The target is a bacterial YcfA family protein, or possibly one domain of it. The site combines hydrophobic side chains from several helices with an acidic stretch near the C-terminus.

Target sequence: MSQADKLLAKILSGTSDKNIAFEQLCQLLIKLGFDERIRGSHHIYTKDGIEEILNLQPKQGKAKAYQVKQVREVILKYELGEQDESAL

The binder is a nanobody that starts from this sequence: QGQLVESGGGLVQPGGSLRLSCADAGDNLGIPATAWYRQAPGKERELVANIGPIFRIGWADFVKGRFTISRDNAKSTLYLQMNSLKPEDTAMYYCARRATFDSSIAYWGQGTRVTVSA

Backbone model:
């Protein structure tokens, strides 16, 4: 199981929000189809069809817990990571 | 890494019911991306159900509404309730951890046997 799969499960569980590596969260968002723009220390993520703009900034190499929560809420709201049933 | 354990198989008459369990004993993250497969004697494994990471469920056509899925959040266990069983449902049943981003199977359970006969 890939690193991105494990991270997605970890975020959805809600049990490790204070201990998520910032770079891994950024790579997960890219795999979920977000576009990234970097302005200074801020990594800004947008995706067509998603109202929210995710503005992430590292804290000592980790994502901030409230940002992990924001990412989880967006994943759940838009059901990101679900596969088309016909693809199986 | 995780380890999937199926249970609940057995012998049942046509029209009967069984409840299968799938538990991830290894990583305690639950089973958010799982597939159920079955393999009848002399046949290839075939998909029964696909369960996404946010628990969206897709069913194979042959299920025709006879099976349902539930979850025990406290035990990180997925249940497959199989009703109105037919002899054609006789097979070894496997759960498999599914990779979310490339549709591959990361690992398989050992399987549990279901036999439907008079």
């Amino acid at each position: 199981m890939s690193q991105a799969d494990k991270l997605l499960a970890k975020i959805l569980s809600g049990t490790s929000d204070k201990n998520i590596a910032f770079e891994q969260l950024c790579q997960l968002l890219i795999k979920l189809g977000f576009d990234e723009r970097i302005r200074g220390s801020h990594h800004i993520y947008t995706k067509d069809g998603i109202e929210e703009i995710l503005n992430l900034q590292p804290k000592q190499g980790k994502a901030k817990a409230y940002q992990v929560k924001q990412v989880r809420e967006v994943i759940l709201k838009y059901e990101l990571g679900e596969q088309d049933e016909s693809a199986l | 890494q995780g380890q999937l354990v199926e249970s609940g198989g057995g012998l049942v008459q046509p029209g009967g019911s069984l409840r299968l369990s799938c538990a991830d004993a290894g990583d305690n993250l639950g089973i958010p991306a799982t597939a159920w497969y079955r393999q009848a004697p002399g046949k290839e494994r075939e998909l029964v159900a696909n369960i996404g990471p946010i628990f969206r469920i897709g069913w194979a056509d042959f299920v025709k509404g006879r099976f349902t899925i539930s979850r025990d959040n406290a035990k990180s266990t997925l249940y497959l309730q199989m009703n109105s069983l037919k002899p054609e449902d006789t097979a070894m049943y496997y759960c498999a951890r599914r990779a979310t981003f490339d549709s591959s199977i990361a690992y398989w359970g050992q399987g549990t046997r279901v036999t439907v006969s008079a």

All structures and binding effects here are computed rather than measured, so they may be mistaken. Numbering runs sequentially along each chain, with no antibody scheme, and residues belong to the binder unless identified as the target's. Each step is compared with the baseline, the best design up to that point.

## Step 1: CDR1 and CDR3

Leu29Gln, Phe101Tyr and Ser103Tyr together weaken predicted binding, so the starting design stays. There, Phe101 nestles among target Ala4, Asp5, Leu28, Lys31 and Leu32, while Leu29 and Ser103 only graze the surface. A hydroxyl may be unwelcome in that largely nonpolar pocket, but the variant cannot be placed reliably and the edits cannot be separated.

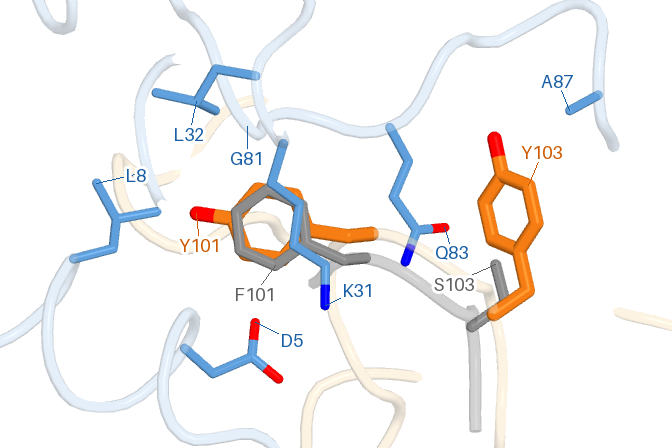
Phe101Tyr and Ser103Tyr near target Asp5, Leu32 and Gln83, with old side chains gray, new ones orange and target residues blue. Here and below, any dashes link polar atoms that lie close in one sampled model; the text goes by what most predictions agree on, which may be fewer bonds.

## Step 2: Positions 50, 99 and 100

Computed binding goes down with Asn50Tyr, Ala99Tyr and Thr100Leu, and they are dropped. In the baseline, Asn50 rests against target Leu88, Ala99 brushes target Asp5, and Thr100 hydrogen-bonds to that aspartate. Leucine lacks threonine's hydroxyl and the tyrosines add bulk, though without a dependable model of the complex, either explanation is a guess.

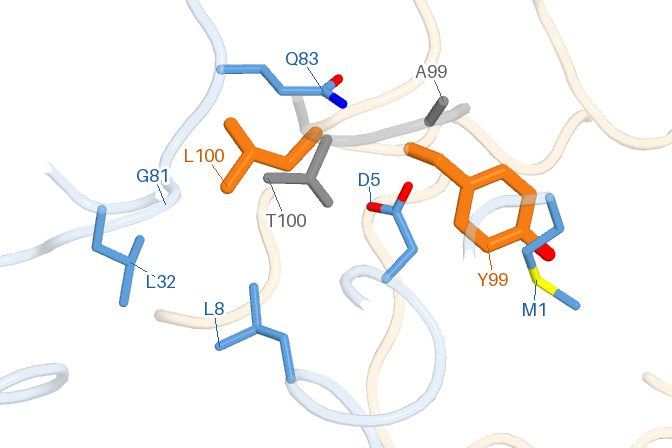
Thr100Leu and Ala99Tyr with target Met1, Asp5, Gly81 and Gln83.

## Step 3: Position 55

Phe55Arg makes predicted binding stronger and joins the baseline. The phenylalanine in CDR2 offers only a backbone hydrogen bond to target Glu82. Arginine keeps that bond, lies against target Glu79 and forms a salt bridge with it. A positive side chain probably makes better use of this acidic surface.

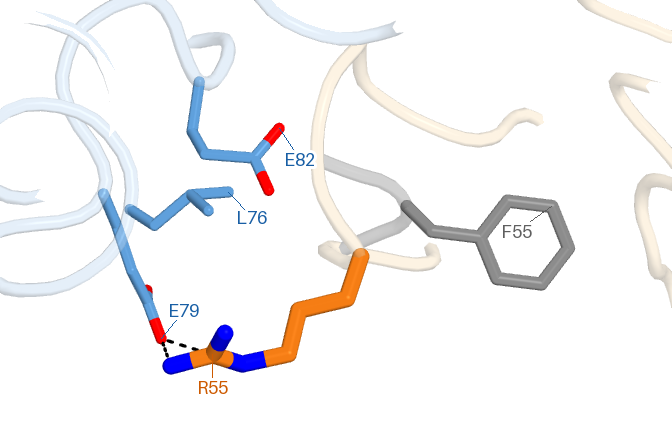
Phe55Arg beside target Leu76, Glu79 and Glu82.

## Step 4: CDR1 and CDR2

With Leu29Ile, Pro32Tyr and Pro53Ile, computed binding goes up sharply, and all three are carried forward. Tyr32 keeps the proline's contact with target Ala9 and also reaches target Met1. Ile53 adds target Leu12 and a backbone hydrogen bond to target Glu82, while position 29 stays peripheral.

Nearby, Ile31 now meets target Leu12 and Ser13 and bonds backbone to backbone with target Ala9, although Thr100 loses a hydrogen bond to target Asp5. Replacing the prolines may let the loops settle better, but this step credits no single edit.

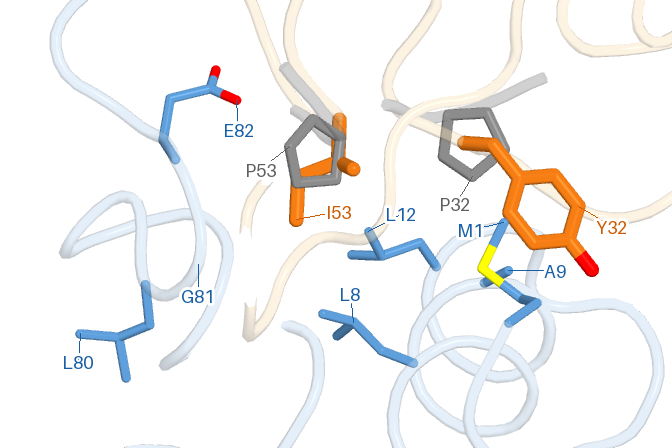
Pro53Ile and Pro32Tyr with target Met1, Ala9, Leu12 and Glu82.

## Step 5: Position 30

Gly30Arg strengthens predicted binding and is kept. The CDR1 glycine skims target Ala9, whereas arginine has no lasting target contact. Elsewhere, Arg55 gains a hydrogen bond to the backbone of target Leu76 and Arg56 leans onto target Glu79, while Ile31 and Arg98 lose hydrogen bonds. The benefit may be indirect, and the contacts do not clearly explain it.

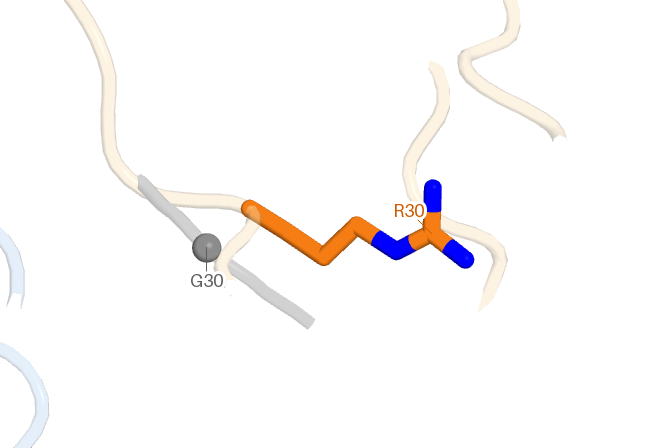
Gly30Arg, with the old binder laid onto the new pose and no target residue close enough to draw.

## Step 6: Position 31

Predicted binding is weaker with Ile31Trp, so isoleucine stays. It touches target Ser13, while tryptophan spreads across target Ala9, Leu12, Ser13 and Leu76. However, the salt bridge from Arg98 to target Glu85 disappears. The large ring may win local contact at the cost of shifting the other loops.

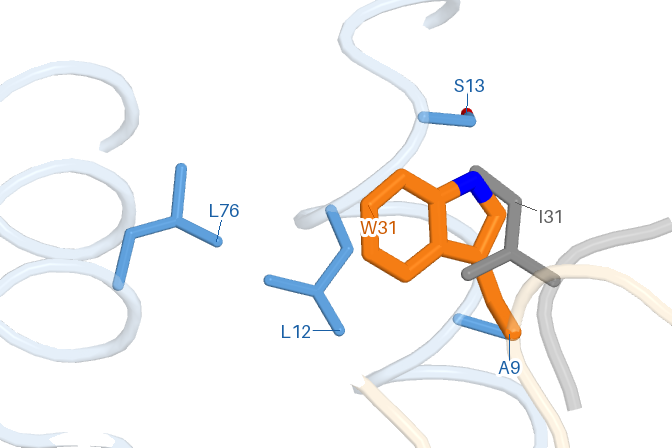
Ile31Trp with target Ala9, Leu12, Ser13 and Leu76.

## Step 7: Positions 32, 98 and 101

Tyr32Leu, Arg98Lys and Phe101Pro send computed binding far down and are discarded. No trustworthy complex emerges, so only the old contacts offer clues. Tyr32 covers target Met1 and Ala9, Arg98 pairs with target Glu85, and Phe101 fills its pocket while its backbone bonds to target Asp5. Proline has neither an aromatic ring nor a backbone NH, making it a plausible contributor.

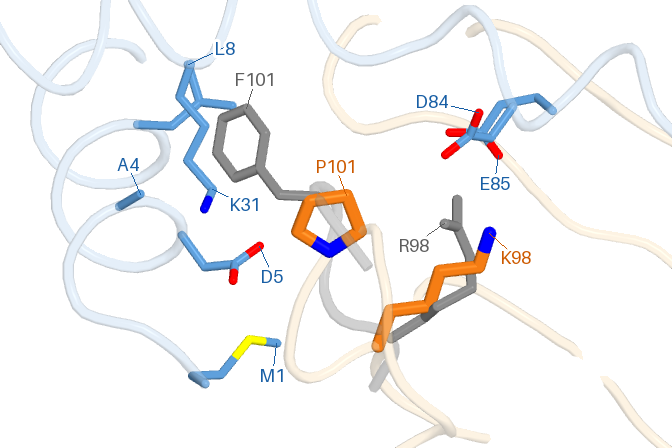
Phe101Pro and Arg98Lys laid onto the earlier design's pose, near target Asp5, Leu8 and Glu85.

## Step 8: Position 98

On its own, Arg98Lys weakens predicted binding and is not adopted. The CDR3 salt bridge to target Glu85 gives way to a hydrogen bond with target Gln83. Charge alone seems insufficient, perhaps because lysine lacks arginine's reach and broad guanidinium group. The drop is smaller than in step 7, suggesting that the other edits there add to the damage.

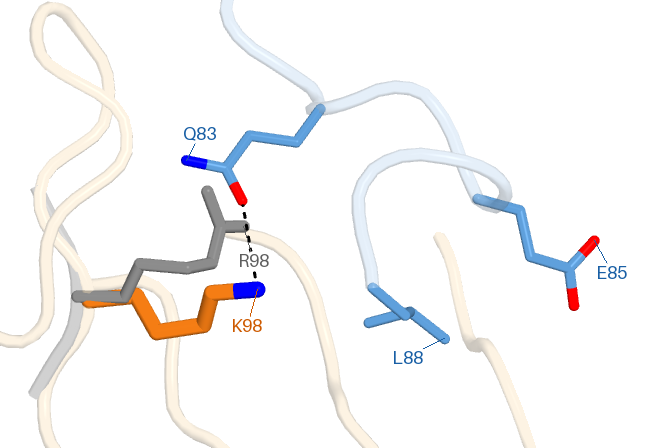
Arg98Lys near target Gln83, Glu85 and Leu88.

## Step 9: Position 59

Trp59Pro leaves predicted binding much weaker, and tryptophan remains. Either residue makes only glancing contact with target Leu88. Yet Arg55 loses its bond to target Leu76, and Arg56 no longer lies against target Glu79 and Glu85. This suggests that position 59 supports the shape of CDR2 in a way proline cannot.

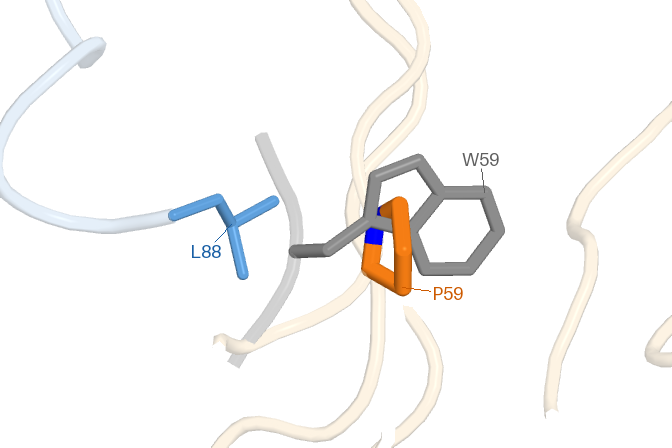
Trp59Pro next to target Leu88.

## Step 10: Position 53

Computed binding is about unchanged when Ile53Pro restores the starting residue, and the baseline keeps isoleucine. Proline retains target Leu12 but gives up target Leu8, Ala9 and the backbone bond to target Glu82. Those contacts appear dispensable here, which hints that the gain in step 4 owes more to the CDR1 edits.

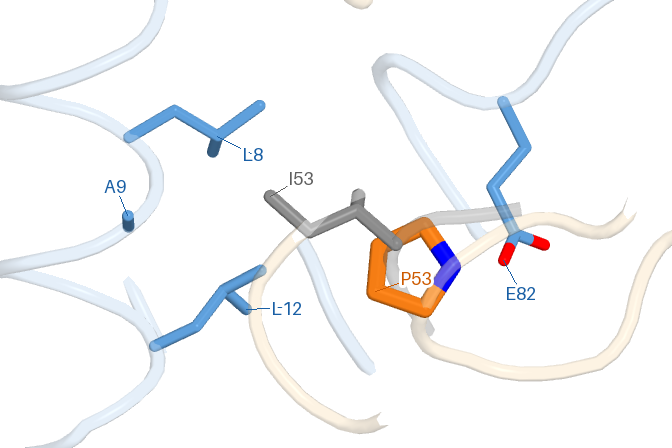
Ile53Pro with target Leu8, Ala9, Leu12 and Glu82.

## Step 11: Positions 32, 50 and 99

Combining Tyr32Trp, Asn50His and Ala99Phe brings computed binding down, so none is kept. Trp32 holds target Met1 but loses target Ala9, and His50 leaves target Leu88 for faint contact with target Gln83 and Glu85. Phe99 sits more firmly on target Met1 and Asp5, while Ala106 loses that methionine. The larger rings may compete for space, though their separate effects are unknown.

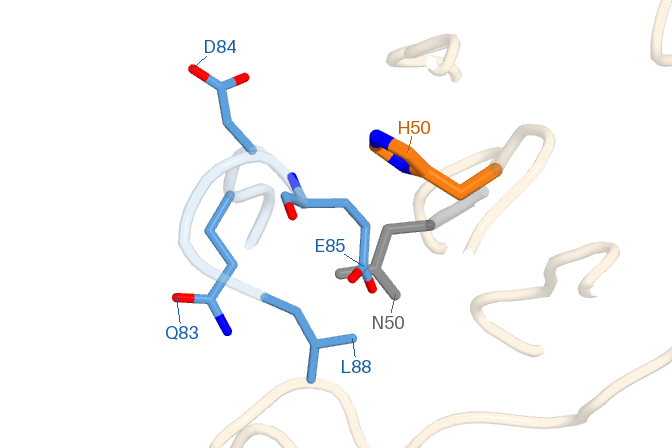
Asn50His with target Gln83, Asp84, Glu85 and Leu88.

## Step 12: Position 54

Ile54Val makes predicted binding much weaker, and the baseline stands. This CDR2 isoleucine fits against target Ile75, Leu76, Glu79 and Glu82. Valine, one carbon smaller, keeps the backbone bond to target Glu82 but no longer reaches target Ile75, and Arg56 also loses some packing. That extra carbon probably completes a close hydrophobic fit.

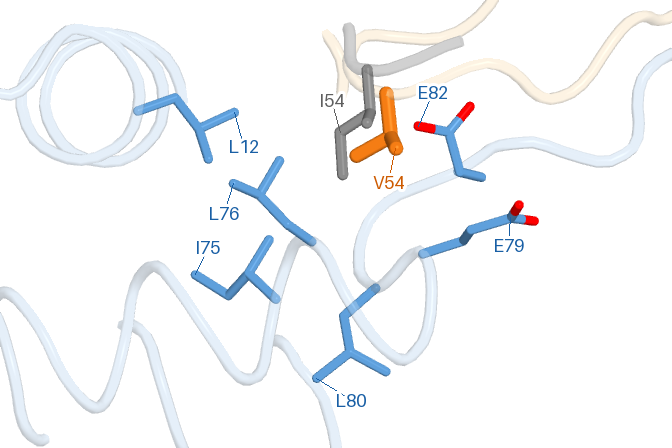
Ile54Val among target Ile75, Leu76, Glu79 and Glu82.

## Step 13: Across CDR2

Computed binding goes down steeply with Asn50Arg, Arg55Gly and Arg56Lys, which are set aside. Arg50 gains a salt bridge to target Glu85 and a hydrogen bond to the backbone of target Asp84. Positions 55 and 56, however, lose their salt bridges to target Glu79 and their backbone bonds to target Glu82. The new pairing apparently cannot replace that network.

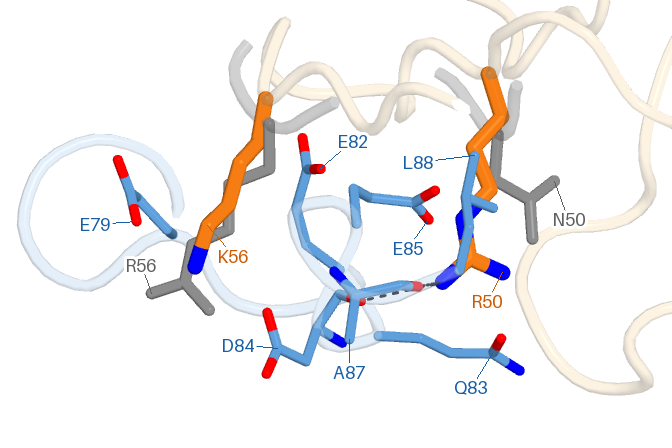
Arg56Lys and Asn50Arg with target Glu79, Glu82, Asp84 and Glu85.

## Step 14: Position 52

After Gly52Tyr, predicted binding is far weaker, so glycine is retained. It lies just within reach of target Glu82 and Glu85. Tyrosine presses against target Glu82, but Arg55 loses its bond to target Leu76 and Arg56 its packing against target Glu79. There may be too little room for a ring without displacing CDR2.

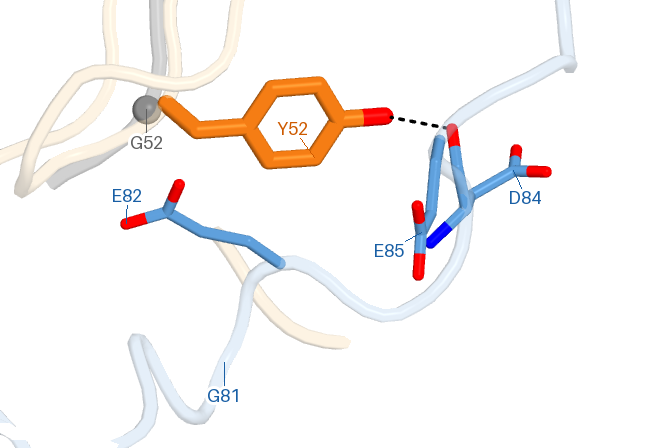
Gly52Tyr near target Gly81, Glu82, Asp84 and Glu85.

## Step 15: Position 98 again

Arg98Pro drives computed binding far down and is left out. The salt bridge to target Glu85 vanishes, leaving only a light touch on target Met1, and Phe101 loses its backbone bond to target Asp5. Proline probably costs more than lysine because it both removes the charge and constrains the CDR3 backbone.

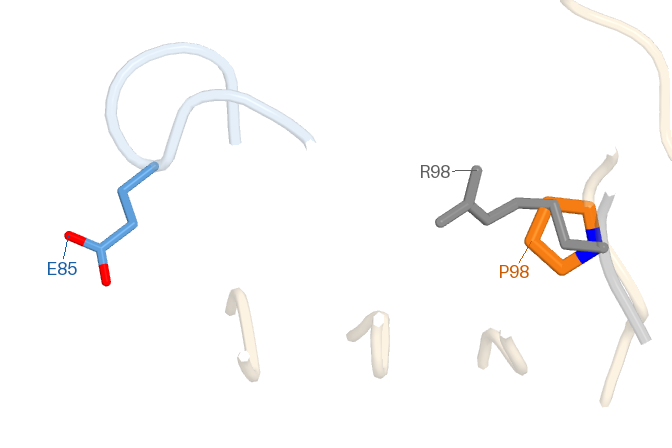
Arg98Pro with target Glu85.

## Step 16: Position 55 again

Much weaker predicted binding follows Arg55Val, so arginine stays. Valine still contacts target Glu79 and keeps the backbone bond to target Glu82. It cannot form the salt bridge or the side-chain hydrogen bond to target Leu76. Together with step 3, this points to the long, charged side chain as arginine's advantage over both nonpolar residues.

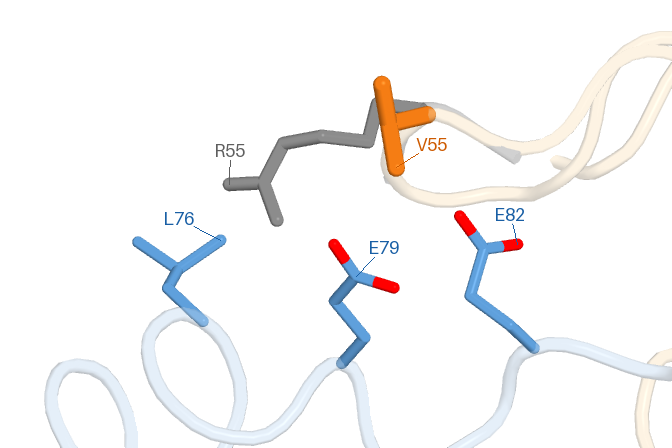
Arg55Val beside target Leu76, Glu79 and Glu82.

## Step 17: Position 101

With Phe101Tyr alone, computed binding goes down a long way, and the edit is rejected. Tyrosine keeps target Ala4, Asp5 and Lys31 but loses target Leu8, Leu28 and Leu32, along with the backbone bond to target Asp5. Burying a hydroxyl among leucines is costly, which likely keeps the ring from seating fully. This supports the suspicion raised in step 1.

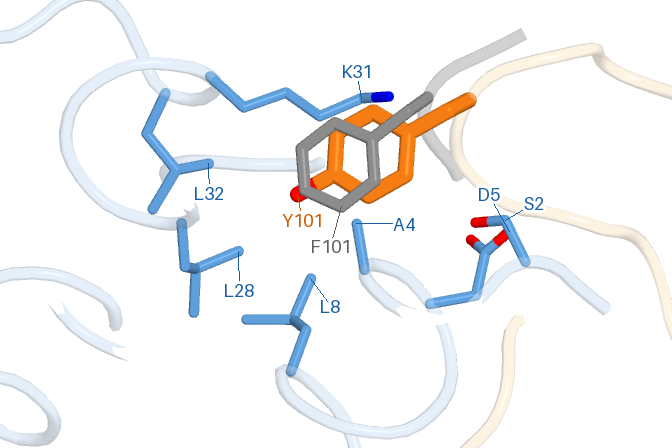
Phe101Tyr with target Asp5, Leu8, Leu28 and Leu32.

## Step 18: Position 54 again

Ile54Arg greatly weakens predicted binding and is not carried forward. The variant has no reliable bound arrangement, so its contacts are unknown. Although target Glu79 and Glu82 are close, this position presumably needs to cover target Ile75 and Leu76, a job poorly suited to a charged side chain.

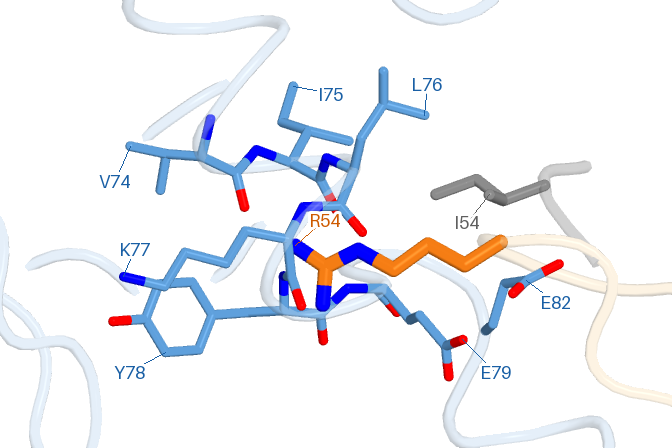
Ile54Arg laid onto the earlier design's pose, near target Ile75, Leu76, Glu79 and Glu82.

## Step 19: Position 101 again

Predicted binding is far weaker with Phe101Ile, leaving the baseline as it is. Isoleucine preserves contact with target Ala4, Asp5 and Leu8, including the backbone bond, but falls short of target Leu28, Lys31 and Leu32. The Arg98 salt bridge is lost too. Being hydrophobic seems insufficient without phenylalanine's length and flat shape.

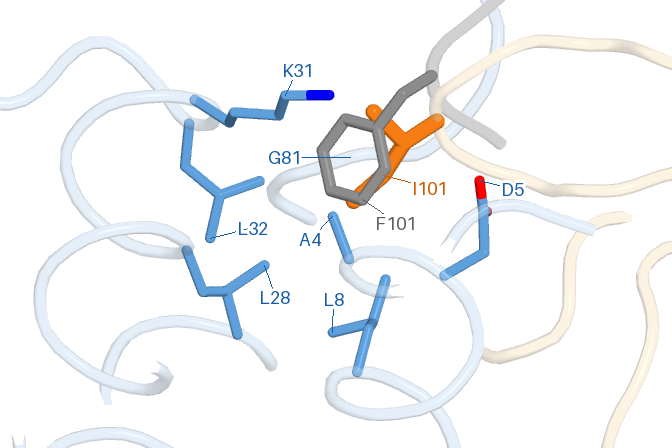
Phe101Ile with target Ala4, Leu8, Leu28, Lys31 and Leu32.

## The resulting design

The best design overall is the baseline set in step 5, carrying Leu29Ile, Gly30Arg, Pro32Tyr, Pro53Ile and Phe55Arg. Its predicted binding is far stronger than the starting design's, and the interface is modelled with moderate confidence.

Final sequence: QGQLVESGGGLVQPGGSLRLSCADAGDNIRIYATAWYRQAPGKERELVANIGIIRRIGWADFVKGRFTISRDNAKSTLYLQMNSLKPEDTAMYYCARRATFDSSIAYWGQGTRVTVSA

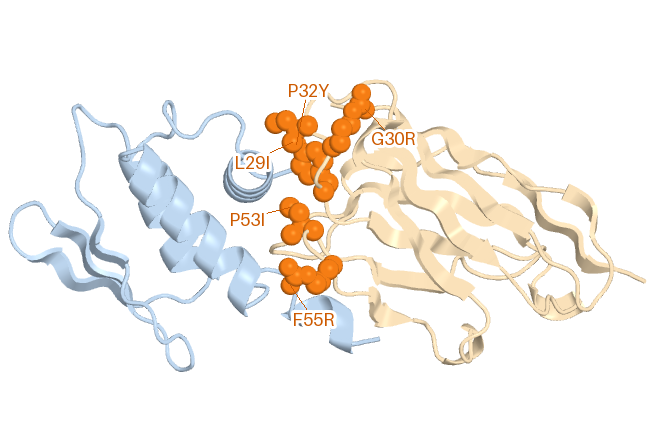
The whole final complex, with the target pale blue, the binder pale orange and side chains that differ from the start as orange spheres.

## What this target wants

The predictions favor two closely fitted hydrophobic anchors: Phe101 in the pocket lined by target Leu8, Leu28 and Leu32, and Ile54 against target Ile75 and Leu76. Along the acidic stretch they favor arginine, with Arg55 and Arg56 pairing with target Glu79 and Arg98 with target Glu85, while the CDR2 backbone bonds to target Glu82.

In CDR1, the preferred combination is Ile29, Arg30, Ile31 and Tyr32, although the effects of Ile29 and Tyr32 are never isolated. Position 53 in CDR2 accepts either isoleucine or proline.

For stronger predicted binding, avoid smaller or more polar residues at the anchors, replacements for the salt-bridging arginines, bulky rings at 31 and 52, and proline at 59 or 98.